The target is a diguanylate cyclase from Alteromonas, possibly a single domain of it.

Target sequence: MTSGYLLLADIDNFKNVNDIYGHQSGDNVLCEVAERLSNNVRHFDILARFGGEEFIIFVPTKSEEAAVLFSQRLIRVIAENSFFISSYNINLKITMSLGAVYVEDINFNFDTAYKLADESLYMAKKQGKNRMCLSQKDLS

Starting minibinder sequence: MKYLVHFRLYNLKPLSREDAKKFFELSLKLLDYIDEGKPDEEIEKLIKKIRKFGRKIGIFVTVKEEDE

Every structure and binding effect described here is a computer prediction, not a measurement.

## Variant 1

Problem: Does Leu15→Gln/Lys21→Asp/Phe24→Trp sacrifice predicted binding strength relative to the starting binder, our first incumbent (the best design so far)?

Solution: Yes, predicted strength is sacrificed, and the variant cannot be placed reliably on the target. In the incumbent's first helix, Phe24 lies against a hydrophobic target patch including Ile46, Ile56, Phe58 and Phe110, while Lys21 forms a salt bridge with target Asp111. Loop residue Leu15 only grazes the target. Trp may be too bulky for the patch, and Asp may repel Asp111, but neither effect is isolated.

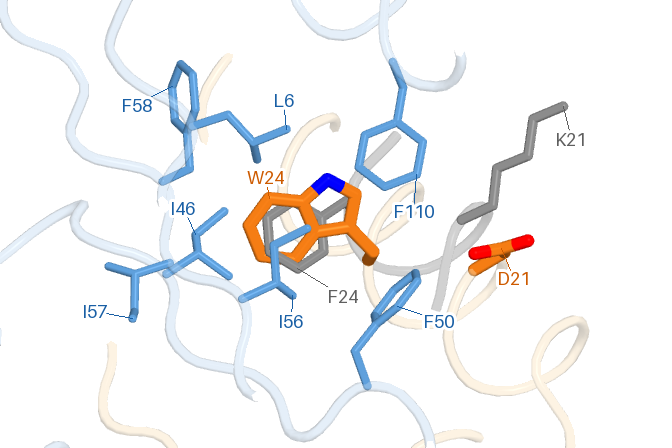
Phe24→Trp and Lys21→Asp near target Ile46, Phe58 and Phe110, with old side chains gray, new ones orange and target residues blue. Throughout, dashed lines are the polar contacts of just the one model drawn; some don't hold up in repeat predictions, and the text doesn't count them.

## Variant 2

Problem: Does Leu15→Ile/Phe24→Arg/Glu36→Ala help or hurt?

Solution: It hurts predicted binding badly, and no dependable binding arrangement emerges. Binder Leu15 and Glu36 hardly reach the target in the incumbent, so suspicion falls on position 24. Burying a charged Arg among hydrophobic target side chains is probably costly.

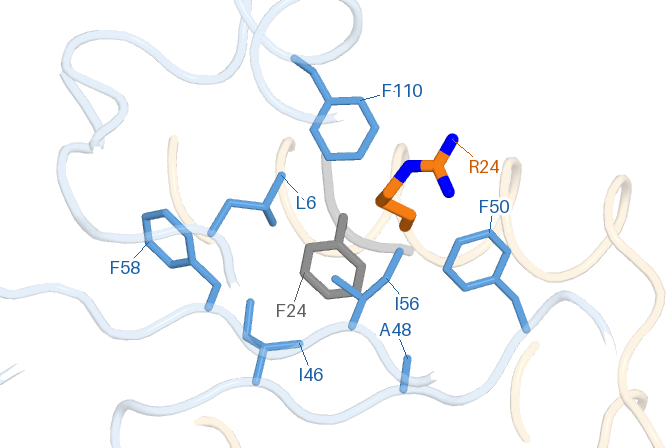
Phe24→Arg with target Ile46, Ile56, Phe58 and Phe110.

## Variant 3

Problem: Is predicted binding diminished in the Leu31→Phe variant?

Solution: No; it is enhanced, and this variant becomes the incumbent. In the binder's first helix, Leu31 touches target Phe44, whereas Phe31 reaches Ile46 too. The larger ring plausibly covers this hydrophobic surface better. Elsewhere, binder His6 shifts from target His43 to Val41 and binder Arg8 meets target Ser38, though binder Asp32 loses a hydrogen bond to target Thr2.

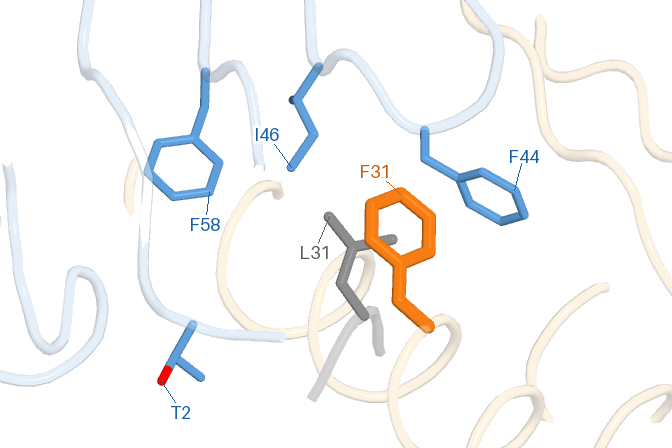
Leu31→Phe with target Phe44, Ile46 and Phe58.

## Variant 4

Problem: What happens to binding in the Val5→Leu/Ile59→Asp variant?

Solution: It is predicted to go down, and the binder's position becomes uncertain. Val5, in the binder's first strand, pairs backbone to backbone with target Phe44 and rests against it. Ile59, in the second strand, touches target Ala48. Both β-branched residues suit strands, so replacing them may weaken the sheet, and Asp also puts a charge at a nonpolar contact. Either substitution could be responsible.

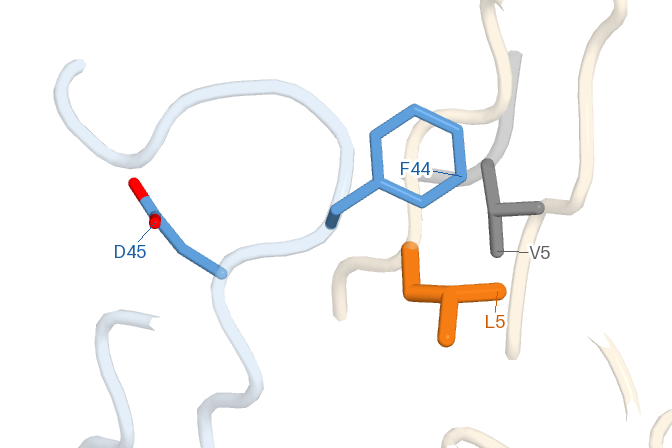
Val5→Leu, overlaid on the incumbent's pose, beside target Phe44 and Asp45.

## Variant 5

Problem: Does Asp32→Glu leave predicted binding unchanged?

Solution: Yes, essentially unchanged, so the incumbent stays. Asp32, in the binder's first helix, hydrogen-bonds to the backbone of target Met1, while the longer Glu finds no lasting partner. This bond to the target's chain end appears to be worth little.

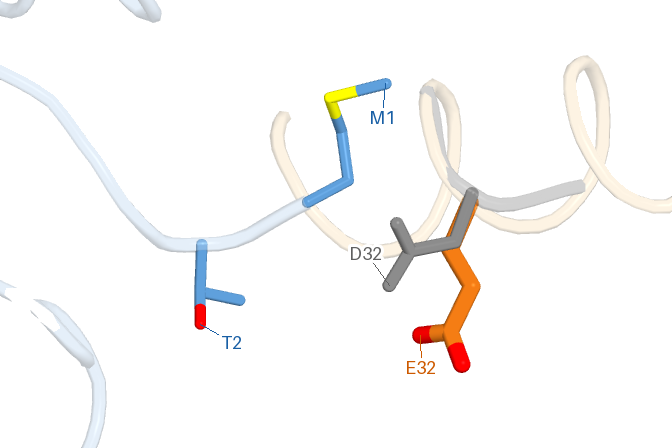
Asp32→Glu near target Met1 and Thr2.

## Variant 6

Problem: Suppose the budget covers only variants predicted to improve binding. Does Ala20→Met qualify?

Solution: It qualifies; predicted binding goes up, and Met20 joins the incumbent. From the binder's first helix, Ala20 reaches only target Phe50. Met keeps that contact and extends to Ala48, Ile56 and Phe110. Its long, flexible, nonpolar side chain seems to fill space that Ala leaves empty.

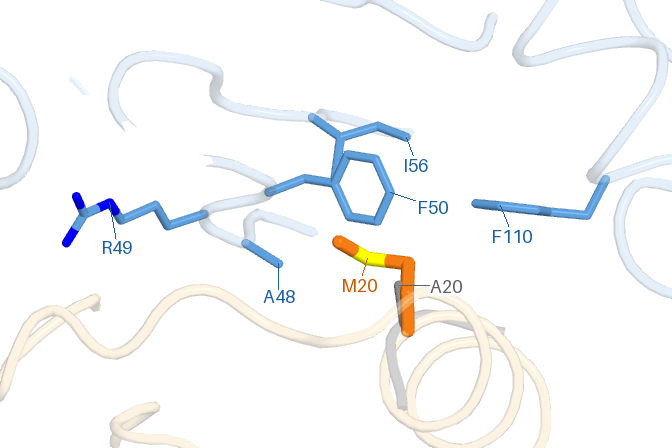
Ala20→Met among target Ala48, Phe50, Ile56 and Phe110.

## Variant 7

Problem: Does Phe7→Tyr/Phe24→Leu/Ser27→Ala sacrifice predicted binding strength?

Solution: No, predicted strength improves, and all three substitutions carry forward. Binder strand residue 7 and helix residue 27 touch target Ile46 both before and after. Leu24 keeps target Ile46, Phe58 and Phe110 but gives up Leu6, Ile56 and Ile106. Binder Met1 and Ile34 now meet target Phe44, and binder Leu15 meets target Ala48, while Phe31 loses target Ile46.

A smaller residue at 24 may let the helix settle, and Ala suits both a helix and a nonpolar neighbor better than Ser does. The credit cannot be divided among the three.

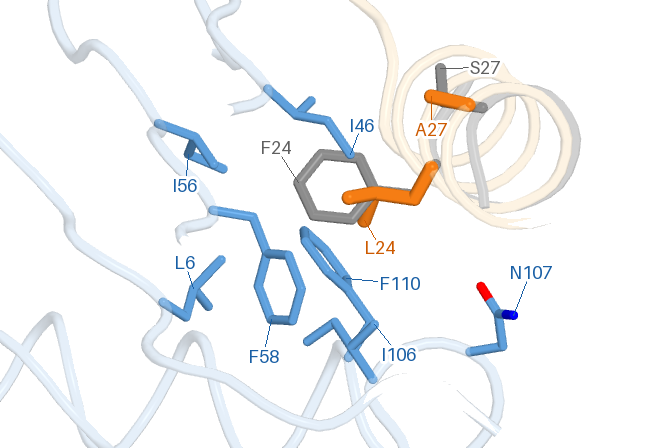
Phe24→Leu and Ser27→Ala with target Ile46, Phe58 and Phe110.

## Variant 8

Problem: Does Leu4→Arg/Arg17→Tyr help or hurt?

Solution: It hurts, with a large predicted loss. Binder strand residue 4 touches target His43 either way. In the binder's first helix, Arg17 lies against target Phe50 and forms a salt bridge with Asp111. Tyr keeps Phe50 and adds Phe110 and Tyr114, but offers Asp111 only a hydrogen bond. The lost charge pairing may matter, or Arg4 may disturb the strand. Broader contact alone does not ensure a better prediction.

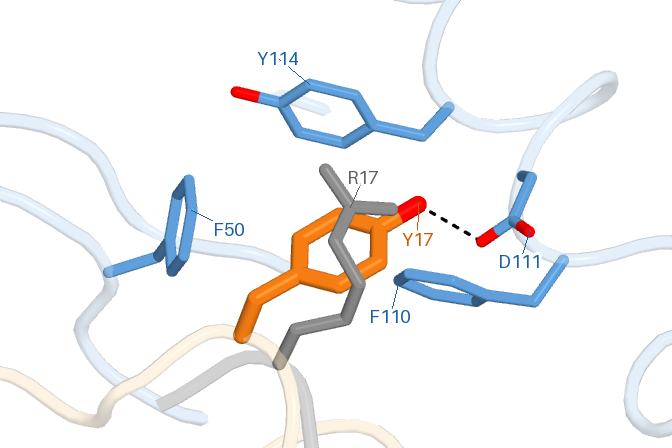
Arg17→Tyr with target Phe50, Phe110, Asp111 and Tyr114.

## Variant 9

Problem: Is predicted binding diminished in the Glu41→Lys variant?

Solution: No, it is undiminished, but no better either, so the incumbent stands. Position 41 is in the binder's second helix, and neither side chain engages the target, which probably explains why the charge reversal is tolerated.

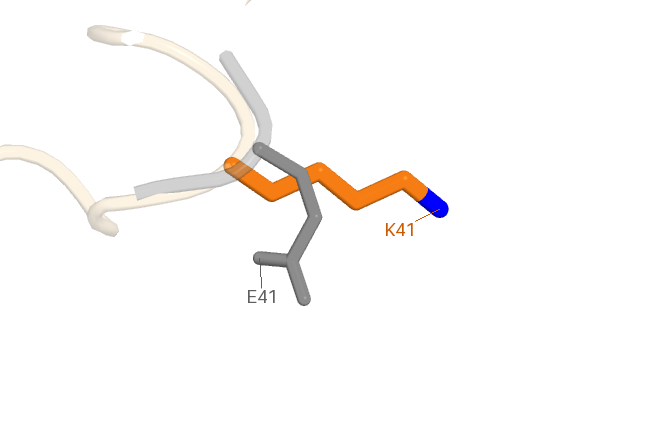
Glu41→Lys, with no target residue near enough to draw.

## Variant 10

Problem: What happens to binding in the Tyr7→Phe/Leu12→Glu variant?

Solution: It is predicted to fall steeply. Phe7 keeps its contact with target Ile46 and was present in earlier incumbents, making position 12 the likelier cause. There, in a binder loop, Leu nestles against target helix residues Leu30, Cys31 and Ala34 and makes a backbone hydrogen bond to target Arg49. Glu holds none of these, presumably because its charge prefers water to this nonpolar site.

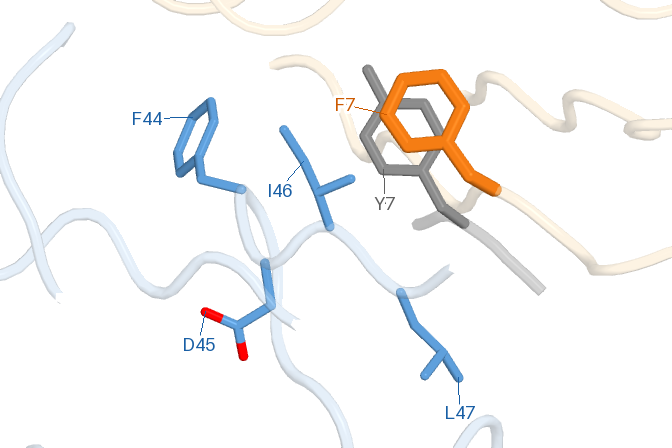
Tyr7→Phe alongside target Phe44, Ile46 and Leu47.

## Variant 11

Problem: Does Arg8→Glu/Leu9→Ala/Arg17→Lys leave predicted binding unchanged?

Solution: No, predicted binding goes down sharply. On the binder's first strand, Arg8 touches target Ser38 and hydrogen-bonds to Asn39, while Leu9 sits among target Ala34, Leu47, Ala48 and Phe55. Glu8 and Ala9 only brush the target, and binder His6 loses its hold on target Ser38 and Val41. Lys17 retains target Phe50 and the Asp111 salt bridge, so the damage probably comes from the strand, where the two substitutions cannot be separated.

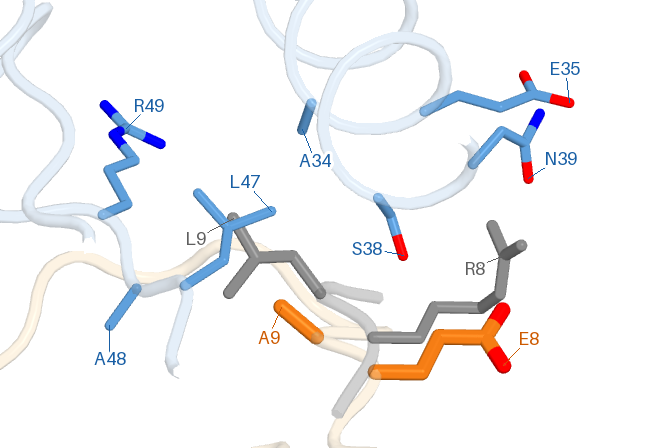
Leu9→Ala and Arg8→Glu with target Ala34, Ser38, Asn39 and Leu47.

## Variant 12

Problem: If only predicted improvements earn a place, does Pro14→Lys/Met20→Ile/Asp32→Asn qualify?

Solution: It doesn't; predicted binding is flat, and the incumbent remains. In the binder's loop, Lys14 keeps Pro's contact with target Arg49 and adds Gly51. Binder Ile20 holds target Phe50, Ile56 and Phe110 but misses Ala48. Binder Asn32 hydrogen-bonds to the backbone of target Met1, whereas Asp32 now only skims Thr2. These changes may each be minor, or they may cancel.

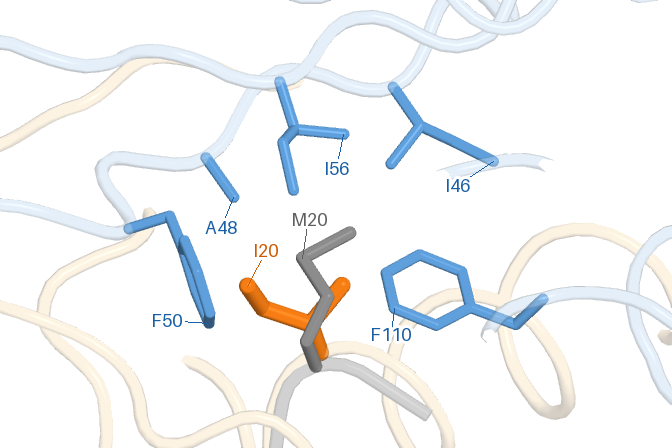
Met20→Ile with target Ala48, Phe50, Ile56 and Phe110.

## Variant 13

Problem: Does Leu12→Val/Phe23→Tyr sacrifice predicted binding strength?

Solution: No, predicted strength improves, and the pair enters the incumbent. Binder Val12 gives up target Leu30 and Ala34 but, unlike Glu, keeps Cys31 and the backbone hydrogen bond to Arg49. In the binder's first helix, Tyr23 preserves Phe's contacts with target Ile46 and Ala48 and adds a hydrogen bond to the Leu47 backbone. Binder Tyr7 also gains target Phe44, and binder Arg17 gains target Phe110. A hydroxyl satisfying a backbone group on the target's strand is an attractive explanation, but Tyr23 is never tried alone.

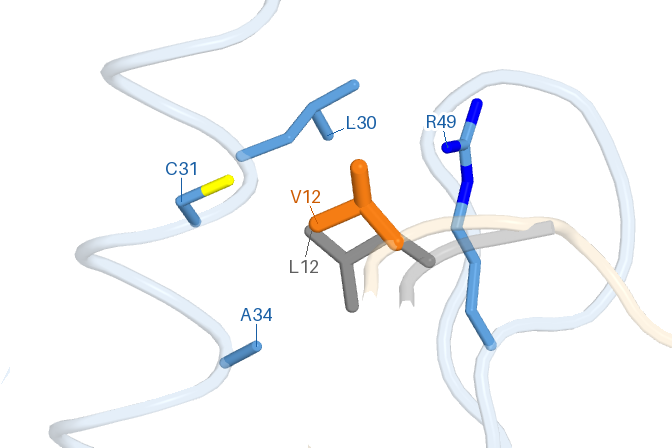
Leu12→Val near target Leu30, Cys31, Ala34 and Arg49.

## Variant 14

Problem: Does Ser16→Pro help or hurt?

Solution: Neither, according to the prediction, so Ser stays. This loop position just precedes the binder's first helix, and either residue makes only glancing contact with target Phe50. Neighboring Arg17 loses its contact with target Phe110 at no evident cost.

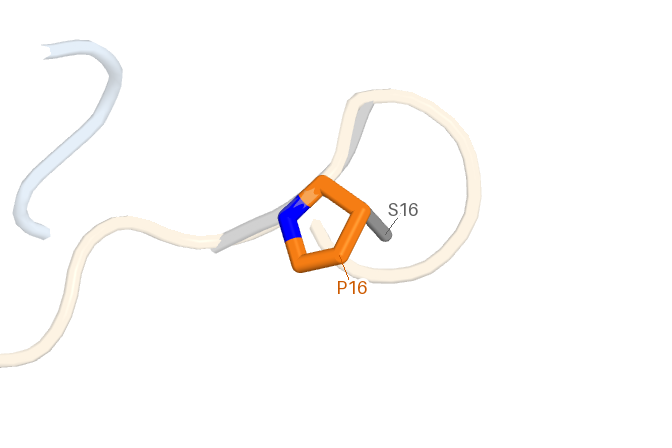
Ser16→Pro, with no target residue in drawing range.

## Variant 15

Problem: Is predicted binding diminished in the Lys21→Ile variant?

Solution: No, it is about the same, and the incumbent keeps Lys. Binder Ile21 still rests on target Phe110 but cannot form the salt bridge with Asp111. That bridge seems dispensable, perhaps because binder Arg17 also pairs with Asp111. Its loss alone is therefore unlikely to explain Variant 1.

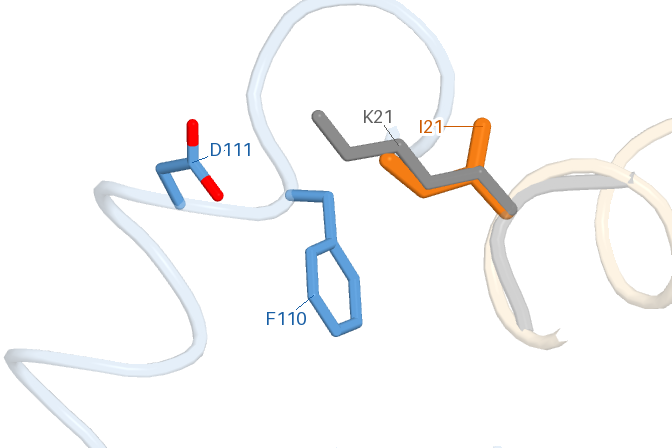
Lys21→Ile beside target Phe110 and Asp111.

## Variant 16

Problem: What happens to binding in the Glu68→Asp variant?

Solution: It is predicted to stay put, and the incumbent is retained. The binder's last residue has no stable contact with the target in either form, so shortening it has little to affect.

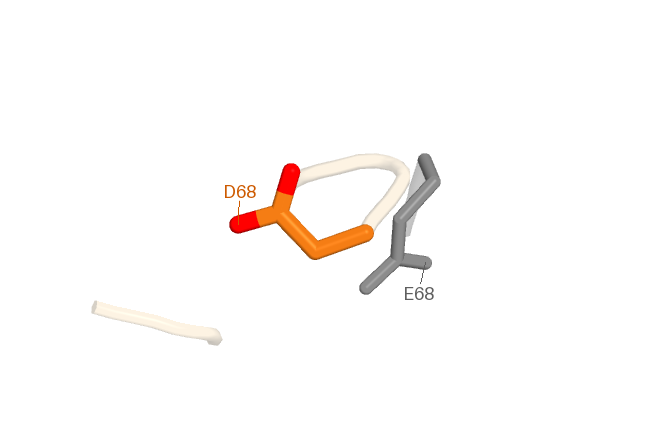
Glu68→Asp, with no target residue close enough to show.

## What the predictions favor

The best design overall is Variant 13, which has a confidently modelled interface and is predicted to bind far better than the start. It carries Phe7→Tyr/Leu12→Val/Ala20→Met/Phe23→Tyr/Phe24→Leu/Ser27→Ala/Leu31→Phe.

Final sequence: MKYLVHYRLYNVKPLSREDMKKYLELALKLFDYIDEGKPDEEIEKLIKKIRKFGRKIGIFVTVKEEDE

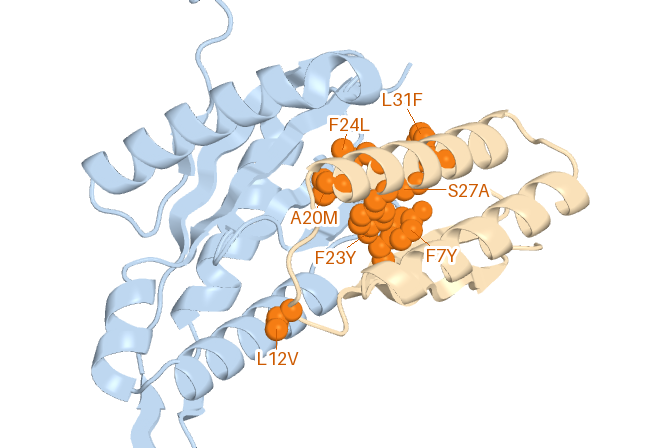
The whole final complex, with the target pale blue, the binder pale orange and side chains that differ from the start as orange spheres.

The predictions favor a binder helix that covers the target's hydrophobic surface from Phe44 and Ile46 across to Phe50, Ile56, Phe58 and Phe110. The clearest gains, each from a lone substitution, come from a long nonpolar side chain at binder position 20 and an aromatic ring at 31. Leu24, Ala27 and Tyr23, whose hydroxyl reaches the target's backbone, are supported only as parts of combinations.

Beside the helix, the favored binder strand keeps Val5 paired with target Phe44, an aromatic residue at 7, Arg8 bonded to target Asn39, and Leu9 tucked between the target's helix and strands. The following loop does best with a nonpolar residue at 12, against target Cys31. A positive charge at binder position 17 appears to suit target Asp111, while the charge at 21 is optional.

The changes to avoid, all inferred from combined substitutions, are charges at binder positions 12, 24 and 59, Trp at 24, and stripping away the strand contacts at 8 and 9. The substitutions tried at binder positions 16, 32, 41 and 68 make little predicted difference.